Biochemist: The target is the vacuolar protein sorting-associated protein 28 homolog from Protostomia: MCKYKMDCPAALERIKEGRPITIKDDKMNISKSIADFVSLSITVMDKLRMDMHAVDQIYPDLKELYEIMSRLSILPSDFEGRDKVKCWIDKLDGMTASDVLSESESRQLVFDIESSYNAFDRVLHTSS

The starting antibody Fv, numbered sequentially along each chain, is: VH: QVQLQQSGPELVKPGVSVKISCKASGYTFTNYAIYWVKQRPGQGLEWIGWIGPYRGKTKYNEKFKGKATLTADTSSSTASMQLSSLTSEDSAVYFCARFDGGIRGYWGQGTSVTVSS VL: DIVLTQSPASLAVSLGQRATISCRASESLSSLLQLLFNWYQQKPGQPPKLLIYRASTLESGIPARFSGSGSRTDFTLTINPVEADDVATYYCQQRTSDYLTFGSGTKLEIK

In silico complex, binder last:
Amino acid sequence: MCKYKMDCPAALERIKEGRPITIKDDKMNISKSIADFVSLSITVMDKLRMDMHAVDQIYPDLKELYEIMSRLSILPSDFEGRDKVKCWIDKLDGMTASDVLSESESRQLVFDIESSYNAFDRVLHTSS
Amino acid sequence: QVQLQQSGPELVKPGVSVKISCKASGYTFTNYAIYWVKQRPGQGLEWIGWIGPYRGKTKYNEKFKGKATLTADTSSSTASMQLSSLTSEDSAVYFCARFDGGIRGYWGQGTSVTVSS
Amino acid sequence: DIVLTQSPASLAVSLGQRATISCRASESLSSLLQLLFNWYQQKPGQPPKLLIYRASTLESGIPARFSGSGSRTDFTLTINPVEADDVATYYCQQRTSDYLTFGSGTKLEIK
């Protein structure tokens, strides 16, 4: 663990408050994170289809997607969907807010988000 | 709360144009497309097109190309549809709608357009 | 383009009984596209009212006697039990990123 960051085995955070997390609380948090991931994935793809492809229009959403996936313990540590999103974040980190993705970059990002969702969906159905 | 408020009913003569509006509130207008839908009396729902307000990108159902023109004004959070060269076939209720990432549809109240001689 | 074939066109059901409305997609919907599948109720003079989204999720404020089910090509709206307030036309709807597609509608009446 990491208490803080919940080693949580591996976890290390708390705080805490010392109240233990119940099984019901865990299921609610996972469900909300799944719903948030789905909603945000569709939002990003819709933005790109509307030609909203400036860095400041897309980067915050990608960061949030990554954060959602990072807190979903059901995902493997090497989940390819997370890696794809991380690669895009790293690319956009090197750009300015007003820079825009090219048409081919926008199409690739749509493909990568859809692929990340499909991989995510397979994990959900395999782990049930 | 997401709301789409449409302009009032229109009674117009054949051959003219009409512009109907859809004012959005309760969300970031530029983040979501506005969809337009036609419903003739006693008929089903028919998609006309959508507009992405940020860049003004549009997509039209082929049936409505040349009939409908979609615009958006980001300063007033208002989407508009102009219908040109009106005929009796254009008499209908027209709806605007928005869909979010939760895929929930939010609909305006509808605008009745009546084309009569 | 995805075509939605809705059946029946009209349905007369006694109060307290079950109404079942079918919607068939012209091609199998991916798991992402199934999240873009909705059911609406429409009464005369009103806009469509969302009942079910993501194929099976009940919208807030809608009675639990409405339910949606199905996947891939075949989707069903069930109203059980039917009440007088349910007299309306019902539409299935599919959204892709580019298009909206509606079923032709099912008019529900009380017999």
């Amino acid at each position: 663990m990491c208490k803080y960051k919940m080693d949580c085995p591996a976890a290390l955070e708390r705080i805490k408050e010392g109240r233990p997390i119940t099984i019901k609380d865990d299921k609610m948090n996972i469900s909300k994170s799944i719903a948030d991931f789905v909603s945000l994935s569709i939002t990003v793809m819709d933005k790109l289809r509307m030609d909203m492809h400036a860095v400041d229009q897309i980067y915050p959403d990608l960061k949030e997607l990554y954060e959602i996936m990072s807190r979903l313990s059901i995902l493997p540590s090497d989940f390819e969907g997370r890696d794809k999103v991380k690669c895009w974040i790293d690319k956009l980190d090197g750009m300015t807010a007003s820079d825009v993705l090219s048409e081919s970059e926008s199409r690739q990002l749509v493909f990568d988000i859809e692929s990340s969702y499909n991989a995510f969906d397979r994990v959900l159905h395999t782990s049930s | 709360q997401v709301q789409l408020q449409q302009s009032g009913p229109e009674l117009v003569k054949p051959g003219v144009s009409v512009k109907i509006s859809c004012k959005a509130s309760g969300y970031t207008f530029t983040n979501y497309a506005i969809y337009w839908v036609k419903q003739r009396p006693g008929q089903g729902l028919e998609w006309i097109g959508w507009i992405g307000p940020y860049r003004g990108k549009t997509k039209y159902n082929e049936k409505f190309k040349g009939k409908a023109t979609l615009t958006a004004d980001t300063s007033s959070s208002t989407a508009s549809m102009q219908l040109s060269s009106l005929t009796s076939e254009d008499s209908a209720v027209y709806f605007c709608a928005r869909f979010d990432g939760g895929i929930r549809g939010y609909w305006g109240q509808g605008t009745s357009v009546t084309v009569s001689s | 383009d995805i075509v939605l074939t809705q059946s029946p066109a009209s349905l007369a059901v006694s109060l307290g009984q079950r109404a079942t409305i079918s919607c068939r997609a012209s091609e199998s919907l991916s798991s992402l596209l199934q999240l873009l599948f909705n059911w609406y109720q429409q009464k005369p003079g009103q806009p469509p009212k969302l009942l079910i989204y993501r194929a099976s999720t009940l919208e807030s404020g809608i009675p639990a006697r409405f339910s949606g089910s199905g996947s891939r090509t075949d989707f069903t709206l069930t109203i059980n039990p039917v009440e007088a307030d349910d007299v309306a036309t019902y539409y299935c709807q599919q959204r892709t990123s580019d298009y909206l597609t509606f079923g032709s509608g099912t008019k529900l009446e009380i017999k």

Structural biologist: Every structure and outcome here is a computed prediction, with no experimental measurement behind it.

Biochemist: What happens with heavy-chain glycine 52 to leucine plus light-chain leucine 36 to valine?

Structural biologist: Gly52, in CDR-H2, grazes target Met50, while Leu36, in CDR-L1, rests against target Ile42. The mutant ranks far worse than the starting design, and the model cannot place it reliably. Leucine may crowd a tight spot, or valine may fall short of Ile42.

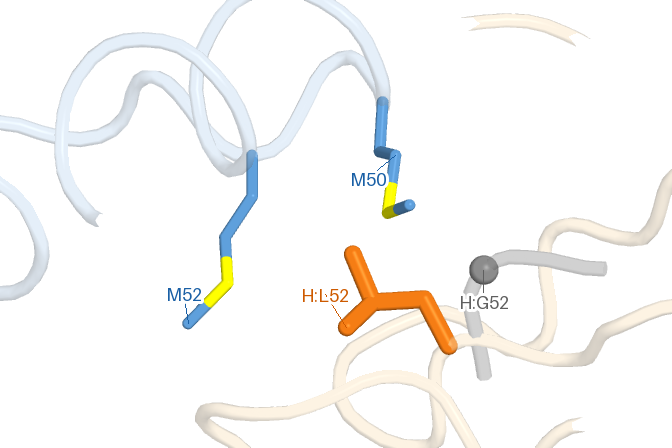
Heavy-chain glycine 52 to leucine beside target Met50 and Met52, with the old side chain gray, the new one orange and target residues blue. In every panel, a dashed line is a polar contact in that particular model; the text goes by what most predictions agree on, which may be fewer bonds.

Biochemist: And heavy-chain isoleucine 103 to proline with light-chain leucine 35 to glutamine?

Structural biologist: Ile103, in CDR-H3, touches target Ile42, and Leu35 touches target Val38 and Tyr117. This one ranks better and becomes the best design so far. Pro103 has no consistent partner and Gln35 keeps only Val38, but the backbone of heavy-chain Gly102 gains a hydrogen bond to target Ser39. A reshaped loop may outweigh the lost packing.

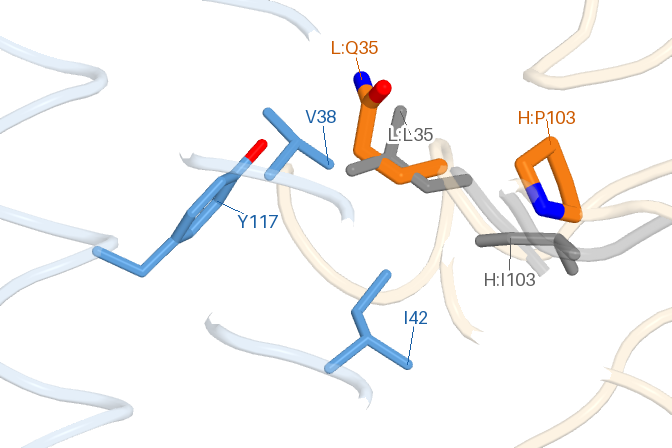
Light-chain leucine 35 to glutamine and heavy-chain isoleucine 103 to proline, with target Val38, Ile42 and Tyr117.

Biochemist: On that background, what about heavy-chain threonine 30 to valine and glycine 52 to tryptophan?

Structural biologist: The old residues only brush the target, at Met52 and Met50 respectively. The mutant scores far below the best design so far. Val30 changes little, and Trp52 reaches target Asp46, Lys47, Met50 and Met52. However, heavy-chain Tyr54 loses its hydrogen bond to target Gln57, and heavy-chain Arg55 lets go of target Asp51. Bulk here probably displaces CDR-H2.

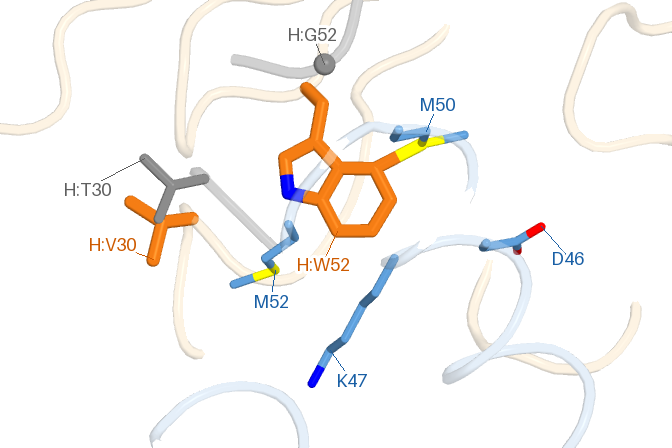
Heavy-chain glycine 52 to tryptophan and threonine 30 to valine, with target Asp46, Lys47, Met50 and Met52.

Biochemist: Next is heavy-chain glycine 101 to glutamate, with light-chain serine 31 to proline and glutamine 35 to leucine.

Structural biologist: Gly101 skims target Ser39, Ile42 and Thr43, Ser31 hydrogen-bonds to target Tyr117 and Asp121, and Gln35 touches target Val38. The result ranks worse. All the new side chains contact the target, but proline cannot make serine's hydrogen bonds. The bond from heavy-chain Gly102 to target Ser39 also goes, as does light-chain Leu32's contact with target Ile42. Those losses plausibly outweigh the added packing.

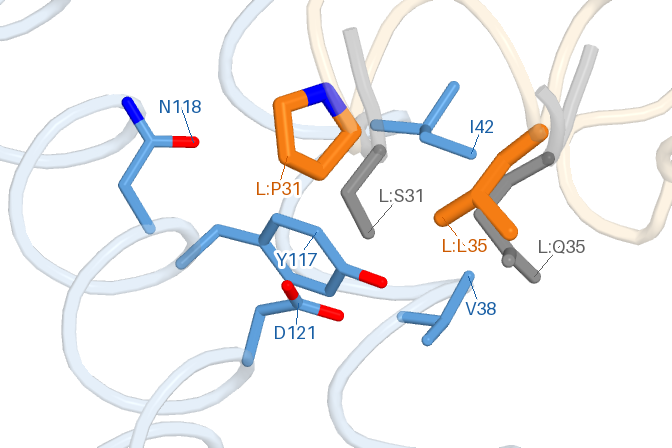
Light-chain serine 31 to proline and glutamine 35 to leucine, with target Val38, Ile42, Tyr117 and Asp121.

Biochemist: How about heavy-chain glycine 101 to proline and light-chain leucine 32 to serine?

Structural biologist: Gly101 lies lightly against the target helix, and Leu32 nestles among target Ile42, Met45 and Tyr117. By the model, this mutant is much less likely to bind, and no dependable pose emerges. Serine would leave a hydrophobic patch uncovered, while proline could distort CDR-H3.

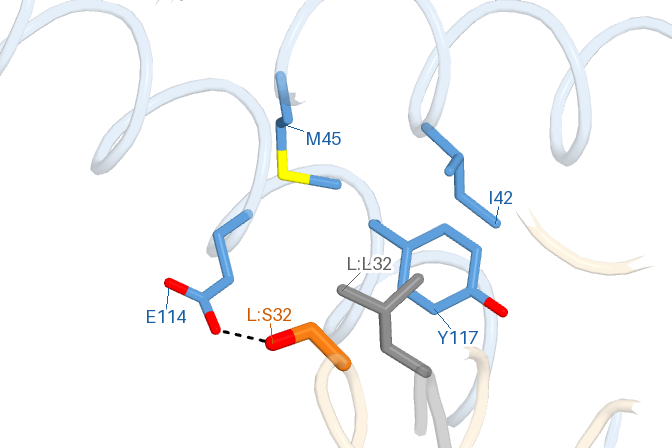
Light-chain leucine 32 to serine, with target Ile42, Met45, Glu114 and Tyr117.

Biochemist: Suppose we take heavy-chain glycine 101 to arginine and light-chain glutamine 35 to asparagine.

Structural biologist: Gly101 sits near target Ser39, and Gln35 leans on target Val38. The pair ranks far worse, and its placement is uncertain. Arginine may not fit so close to the helix, and the shorter asparagine may miss Val38.

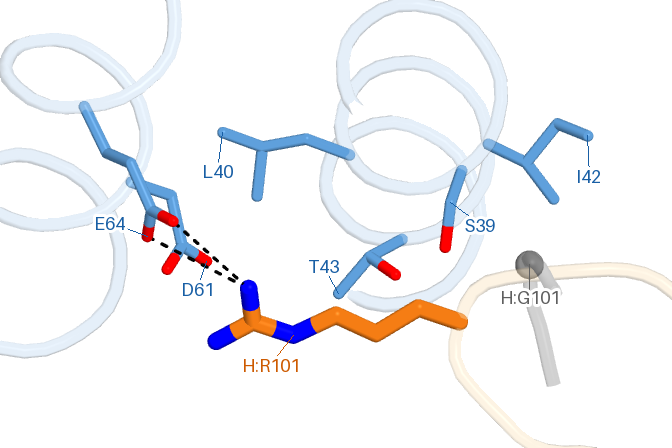
Heavy-chain glycine 101 to arginine, with target residues including Ser39, Ile42 and Thr43.

Biochemist: What of light-chain arginine 54 to isoleucine and arginine 95 to asparagine?

Structural biologist: Arg54, in CDR-L2, just reaches target Ala35, Val38 and Ser39. Arg95, in CDR-L3, forms a salt bridge with target Asp46. Predicted binding is far weaker, with no trustworthy pose. Losing that charge pair is the likelier cause, though both substitutions could contribute.

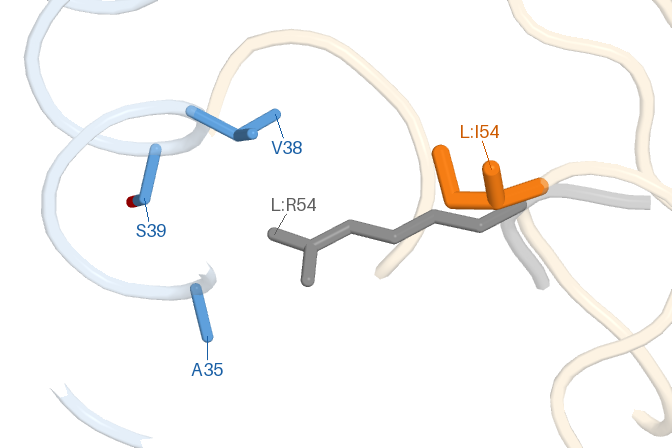
Light-chain arginine 54 to isoleucine, laid onto the earlier design's pose, with target Ala35, Val38 and Ser39.

Biochemist: And heavy-chain tyrosine 32 to asparagine with light-chain serine 97 to tryptophan?

Structural biologist: Tyr32 has a glancing contact with target Met50, and Ser97 lies against target Arg49. The mutant scores above the best design so far and replaces it. Asn32 stays marginal, whereas Trp97 spreads over target Ile42, Met45, Asp46 and Arg49. Covering that largely nonpolar surface probably helps, even though heavy-chain Tyr54 and Arg55 lose their hydrogen bonds to target Gln57 and Asp51.

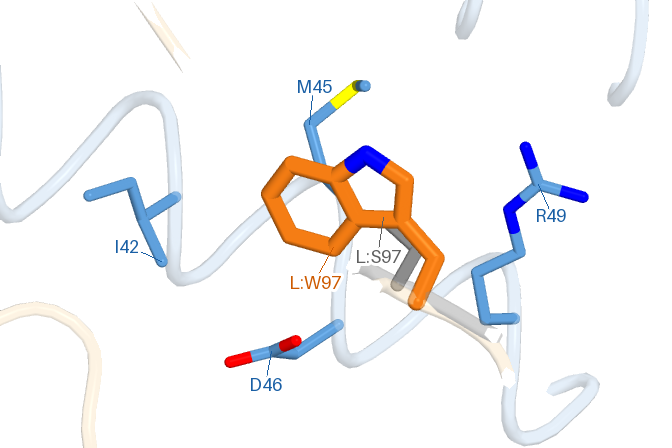
Light-chain serine 97 to tryptophan, with target Ile42, Met45, Asp46 and Arg49.

Biochemist: From there, what do light-chain serine 31 to tyrosine and leucine 32 to glutamine do?

Structural biologist: Ser31 hydrogen-bonds to target Asp121, and Leu32 contacts target Ile42, Met45, Glu114 and Tyr117. Together the substitutions rank far worse. Tyr31 keeps the Asp121 bond, and Gln32 adds bonds to target Asn118 and the Glu114 backbone, but leaves Ile42 and Met45. New polar contacts seem a poor trade for that hydrophobic packing.

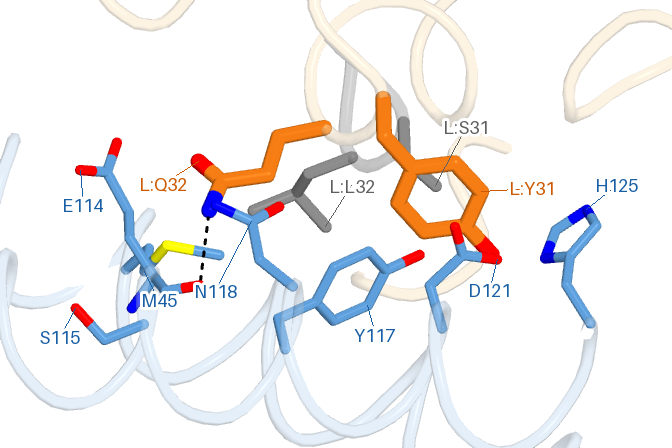
Light-chain leucine 32 to glutamine and serine 31 to tyrosine, with target Met45, Glu114, Tyr117, Asn118 and Asp121.

Biochemist: What about heavy-chain arginine 55 to lysine and glycine 102 to serine?

Structural biologist: Arg55 rests on target Asp51, and the Gly102 backbone bonds to target Ser39. The score is about level, so neither substitution is kept. Lys55 gains a hydrogen bond to the Asp51 backbone, while Ser102 merely grazes Ser39. The gain and loss may cancel.

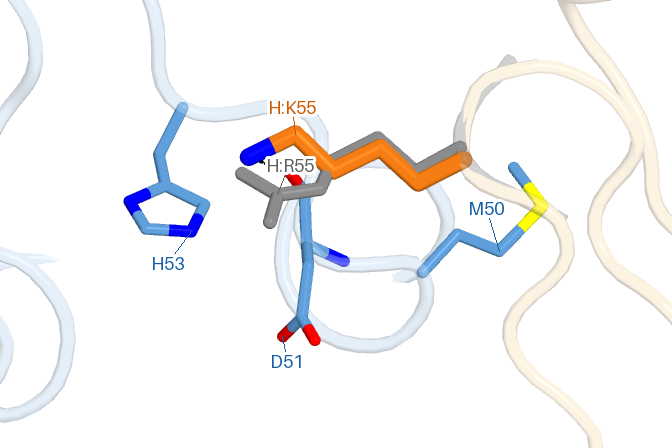
Heavy-chain arginine 55 to lysine, with target Met50, Asp51 and His53.

Biochemist: Then light-chain arginine 95 to histidine and tryptophan 97 to glutamate?

Structural biologist: Arg95 pairs with target Asp46, and Trp97 covers target Ile42, Met45, Asp46 and Arg49. The mutant is predicted to bind far more weakly. Both new residues hardly reach the target, although light-chain Arg54 now meets target Val38. Histidine is shorter and mostly uncharged, and glutamate presumably suits neither the nonpolar patch nor nearby Asp46.

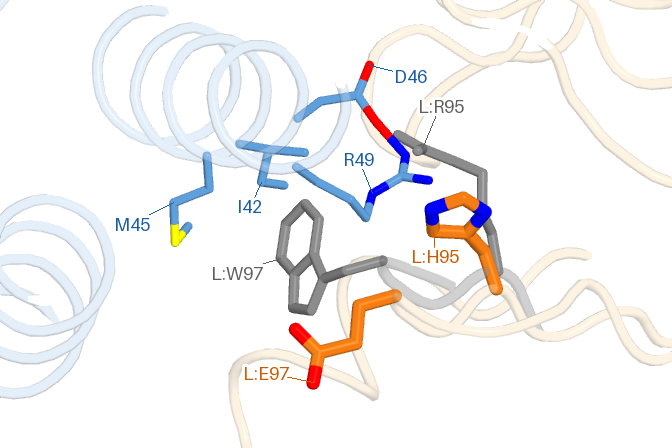
Light-chain tryptophan 97 to glutamate and arginine 95 to histidine, with target Ile42, Met45, Asp46 and Arg49.

Biochemist: How do heavy-chain lysine 57 to phenylalanine and glycine 101 to serine fare?

Structural biologist: Lys57 makes a salt bridge with target Asp51, touches target Met50 and bonds to the backbone of target Arg49. In this design, the Gly101 backbone bonds to target Ser39. The mutant ranks far worse. Phe57 only skims the surface, and Ser101 touches Ser39 and target Ile42 without the bond. Heavy-chain Arg55 takes over the Asp51 salt bridge, which apparently cannot cover the losses.

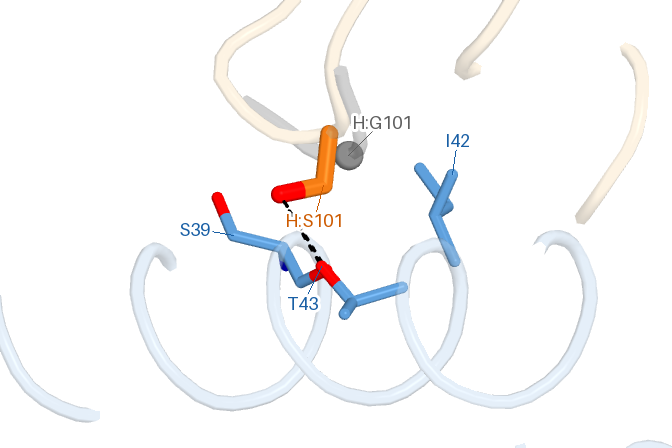
Heavy-chain glycine 101 to serine, with target Ser39, Ile42 and Thr43.

Biochemist: Consider heavy-chain lysine 57 to isoleucine and glycine 101 to glutamate, plus light-chain tryptophan 97 to tyrosine.

Structural biologist: Lys57 holds target Asp51, Gly101 bonds to target Ser39, and Trp97 spans target Ile42 to Arg49. This combination scores far below the best design so far. Ile57 and Glu101 still touch the target but lack those polar links. Tyr97 keeps target Met45 and Arg49, adding a backbone bond to the latter, but misses Ile42 and Asp46. Heavy-chain Tyr54 also regains its bond to target Gln57. The heavy-chain losses could explain the drop, so tyrosine's own effect is unclear.

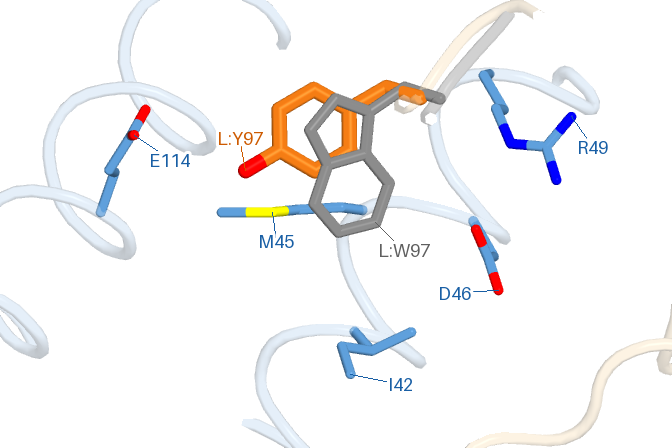
Light-chain tryptophan 97 to tyrosine, with target Ile42, Met45, Asp46 and Arg49.

Biochemist: And light-chain serine 30 to asparagine, leucine 36 to proline and arginine 95 to methionine?

Structural biologist: Ser30 brushes target Glu114, Leu36 contacts target Ile42, and Arg95 pairs with target Asp46. The model finds this mutant much less likely to bind and settles on no clear pose. Methionine cannot form the salt bridge, and proline may bend CDR-L1 away from Ile42.

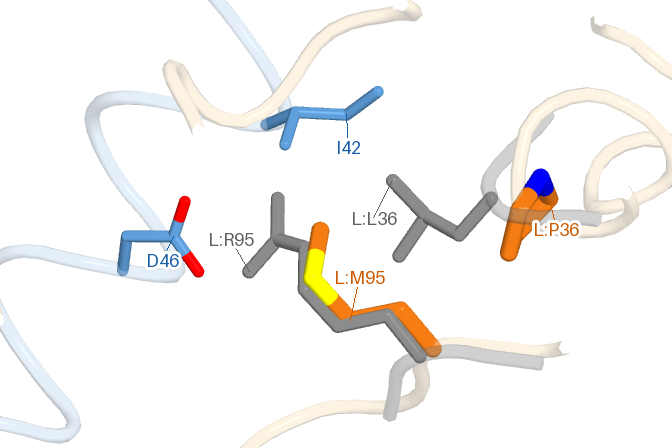
Light-chain arginine 95 to methionine and leucine 36 to proline, laid onto the earlier design's pose, with target Ile42 and Asp46.

Biochemist: What happens with light-chain glutamine 35 to histidine and tryptophan 97 to serine?

Structural biologist: Gln35 touches target Val38, and Trp97 lies across target Ile42, Met45, Asp46 and Arg49. The mutant ranks worse. His35 keeps Val38, but Ser97 reaches only Arg49, albeit with a hydrogen bond. That suggests the large ring matters.

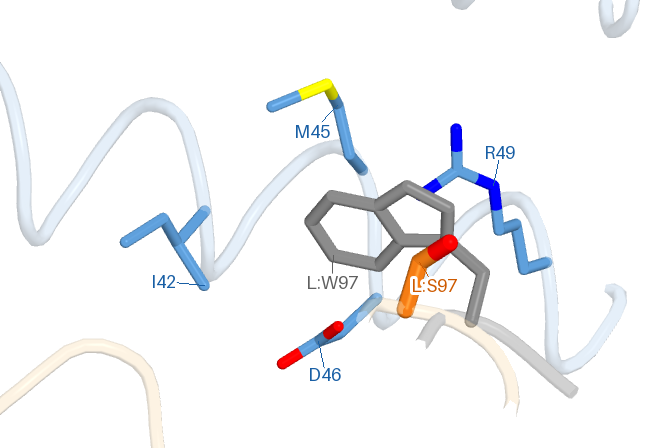
Light-chain tryptophan 97 to serine, with target Ile42, Met45, Asp46 and Arg49.

Biochemist: And heavy-chain arginine 55 to lysine with light-chain glutamine 35 to leucine?

Structural biologist: Arg55 contacts target Asp51, and Gln35 contacts target Val38. The ranking is essentially unchanged, so the best design so far stands. Lys55 stays on Asp51, and Leu35 extends to target Ile42 and Tyr117. The extra packing brings no evident benefit, which the contacts do not explain.

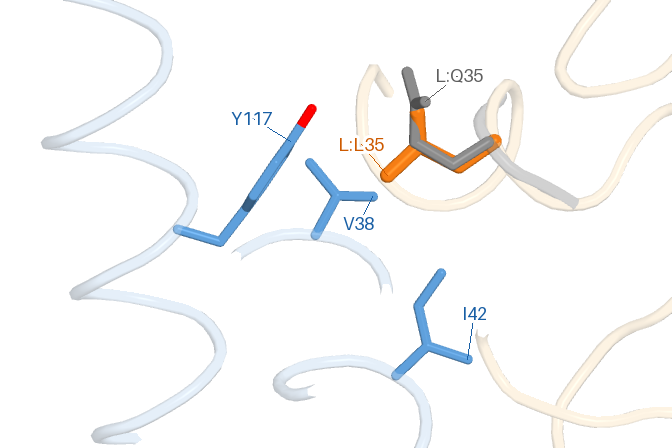
Light-chain glutamine 35 to leucine, with target Val38, Ile42 and Tyr117.

Biochemist: What about heavy-chain arginine 55 to histidine and proline 103 to isoleucine, with light-chain tryptophan 97 to phenylalanine?

Structural biologist: Arg55 leans on target Asp51, Pro103 has no stable contact, and Trp97 covers target Ile42, Met45, Asp46 and Arg49. This mutant ranks better and is kept. His55 bonds to the Asp51 backbone and touches target Met52, Ile103 meets target Ser39 and Ile42, and Phe97 preserves tryptophan's contacts. Heavy-chain Tyr54 leaves target Gln57. The added contacts probably help, but no single substitution can be credited.

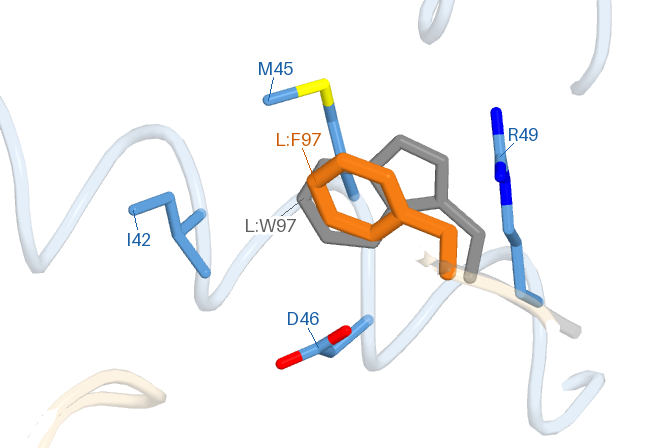
Light-chain tryptophan 97 to phenylalanine, with target Ile42, Met45, Asp46 and Arg49.

Biochemist: Which design is best overall?

Structural biologist: That last mutant, which ranks far better than the start and has a confidently predicted interface. It carries heavy-chain Asn32 and His55 and light-chain Gln35 and Phe97, with heavy-chain Ile103 restored: VH: QVQLQQSGPELVKPGVSVKISCKASGYTFTNNAIYWVKQRPGQGLEWIGWIGPYHGKTKYNEKFKGKATLTADTSSSTASMQLSSLTSEDSAVYFCARFDGGIRGYWGQGTSVTVSS VL: DIVLTQSPASLAVSLGQRATISCRASESLSSLLQQLFNWYQQKPGQPPKLLIYRASTLESGIPARFSGSGSRTDFTLTINPVEADDVATYYCQQRTFDYLTFGSGTKLEIK

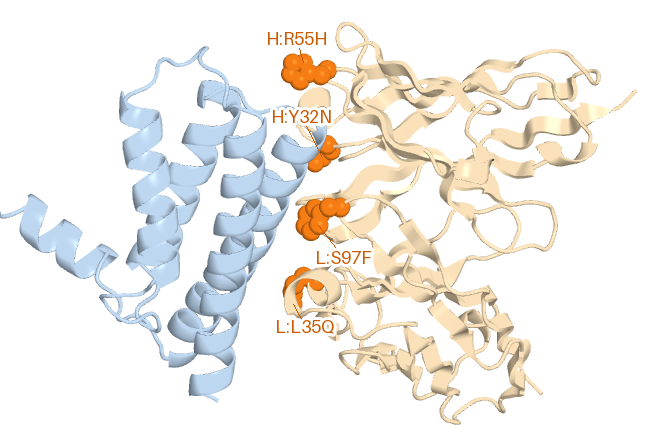
The final complex, with the target pale blue, the binder pale orange and side chains that differ from the start as orange spheres.

Biochemist: So what does this target want from a binder?

Structural biologist: The predictions favor hydrophobic cover over target Ile42 and Met45, from light-chain Leu32, Leu36 and an aromatic ring at light-chain position 97, joined by heavy-chain Ile103. They favor positive partners for the target's aspartates: light-chain Arg95 for Asp46 and heavy-chain Lys57 for Asp51. Around these, light-chain Ser31 hydrogen-bonds to target Tyr117 and Asp121, while heavy-chain Trp50 and Tyr54 cover target Met50 and Met52. Heavy-chain position 55 and light-chain position 35 appear more tolerant.

Since substitutions always come in groups, each lesson is an inference. Still, the predictions argue against replacing heavy-chain Gly52 or Gly101, giving up either salt-bridging residue, or putting small polar or acidic side chains on the hydrophobic patch.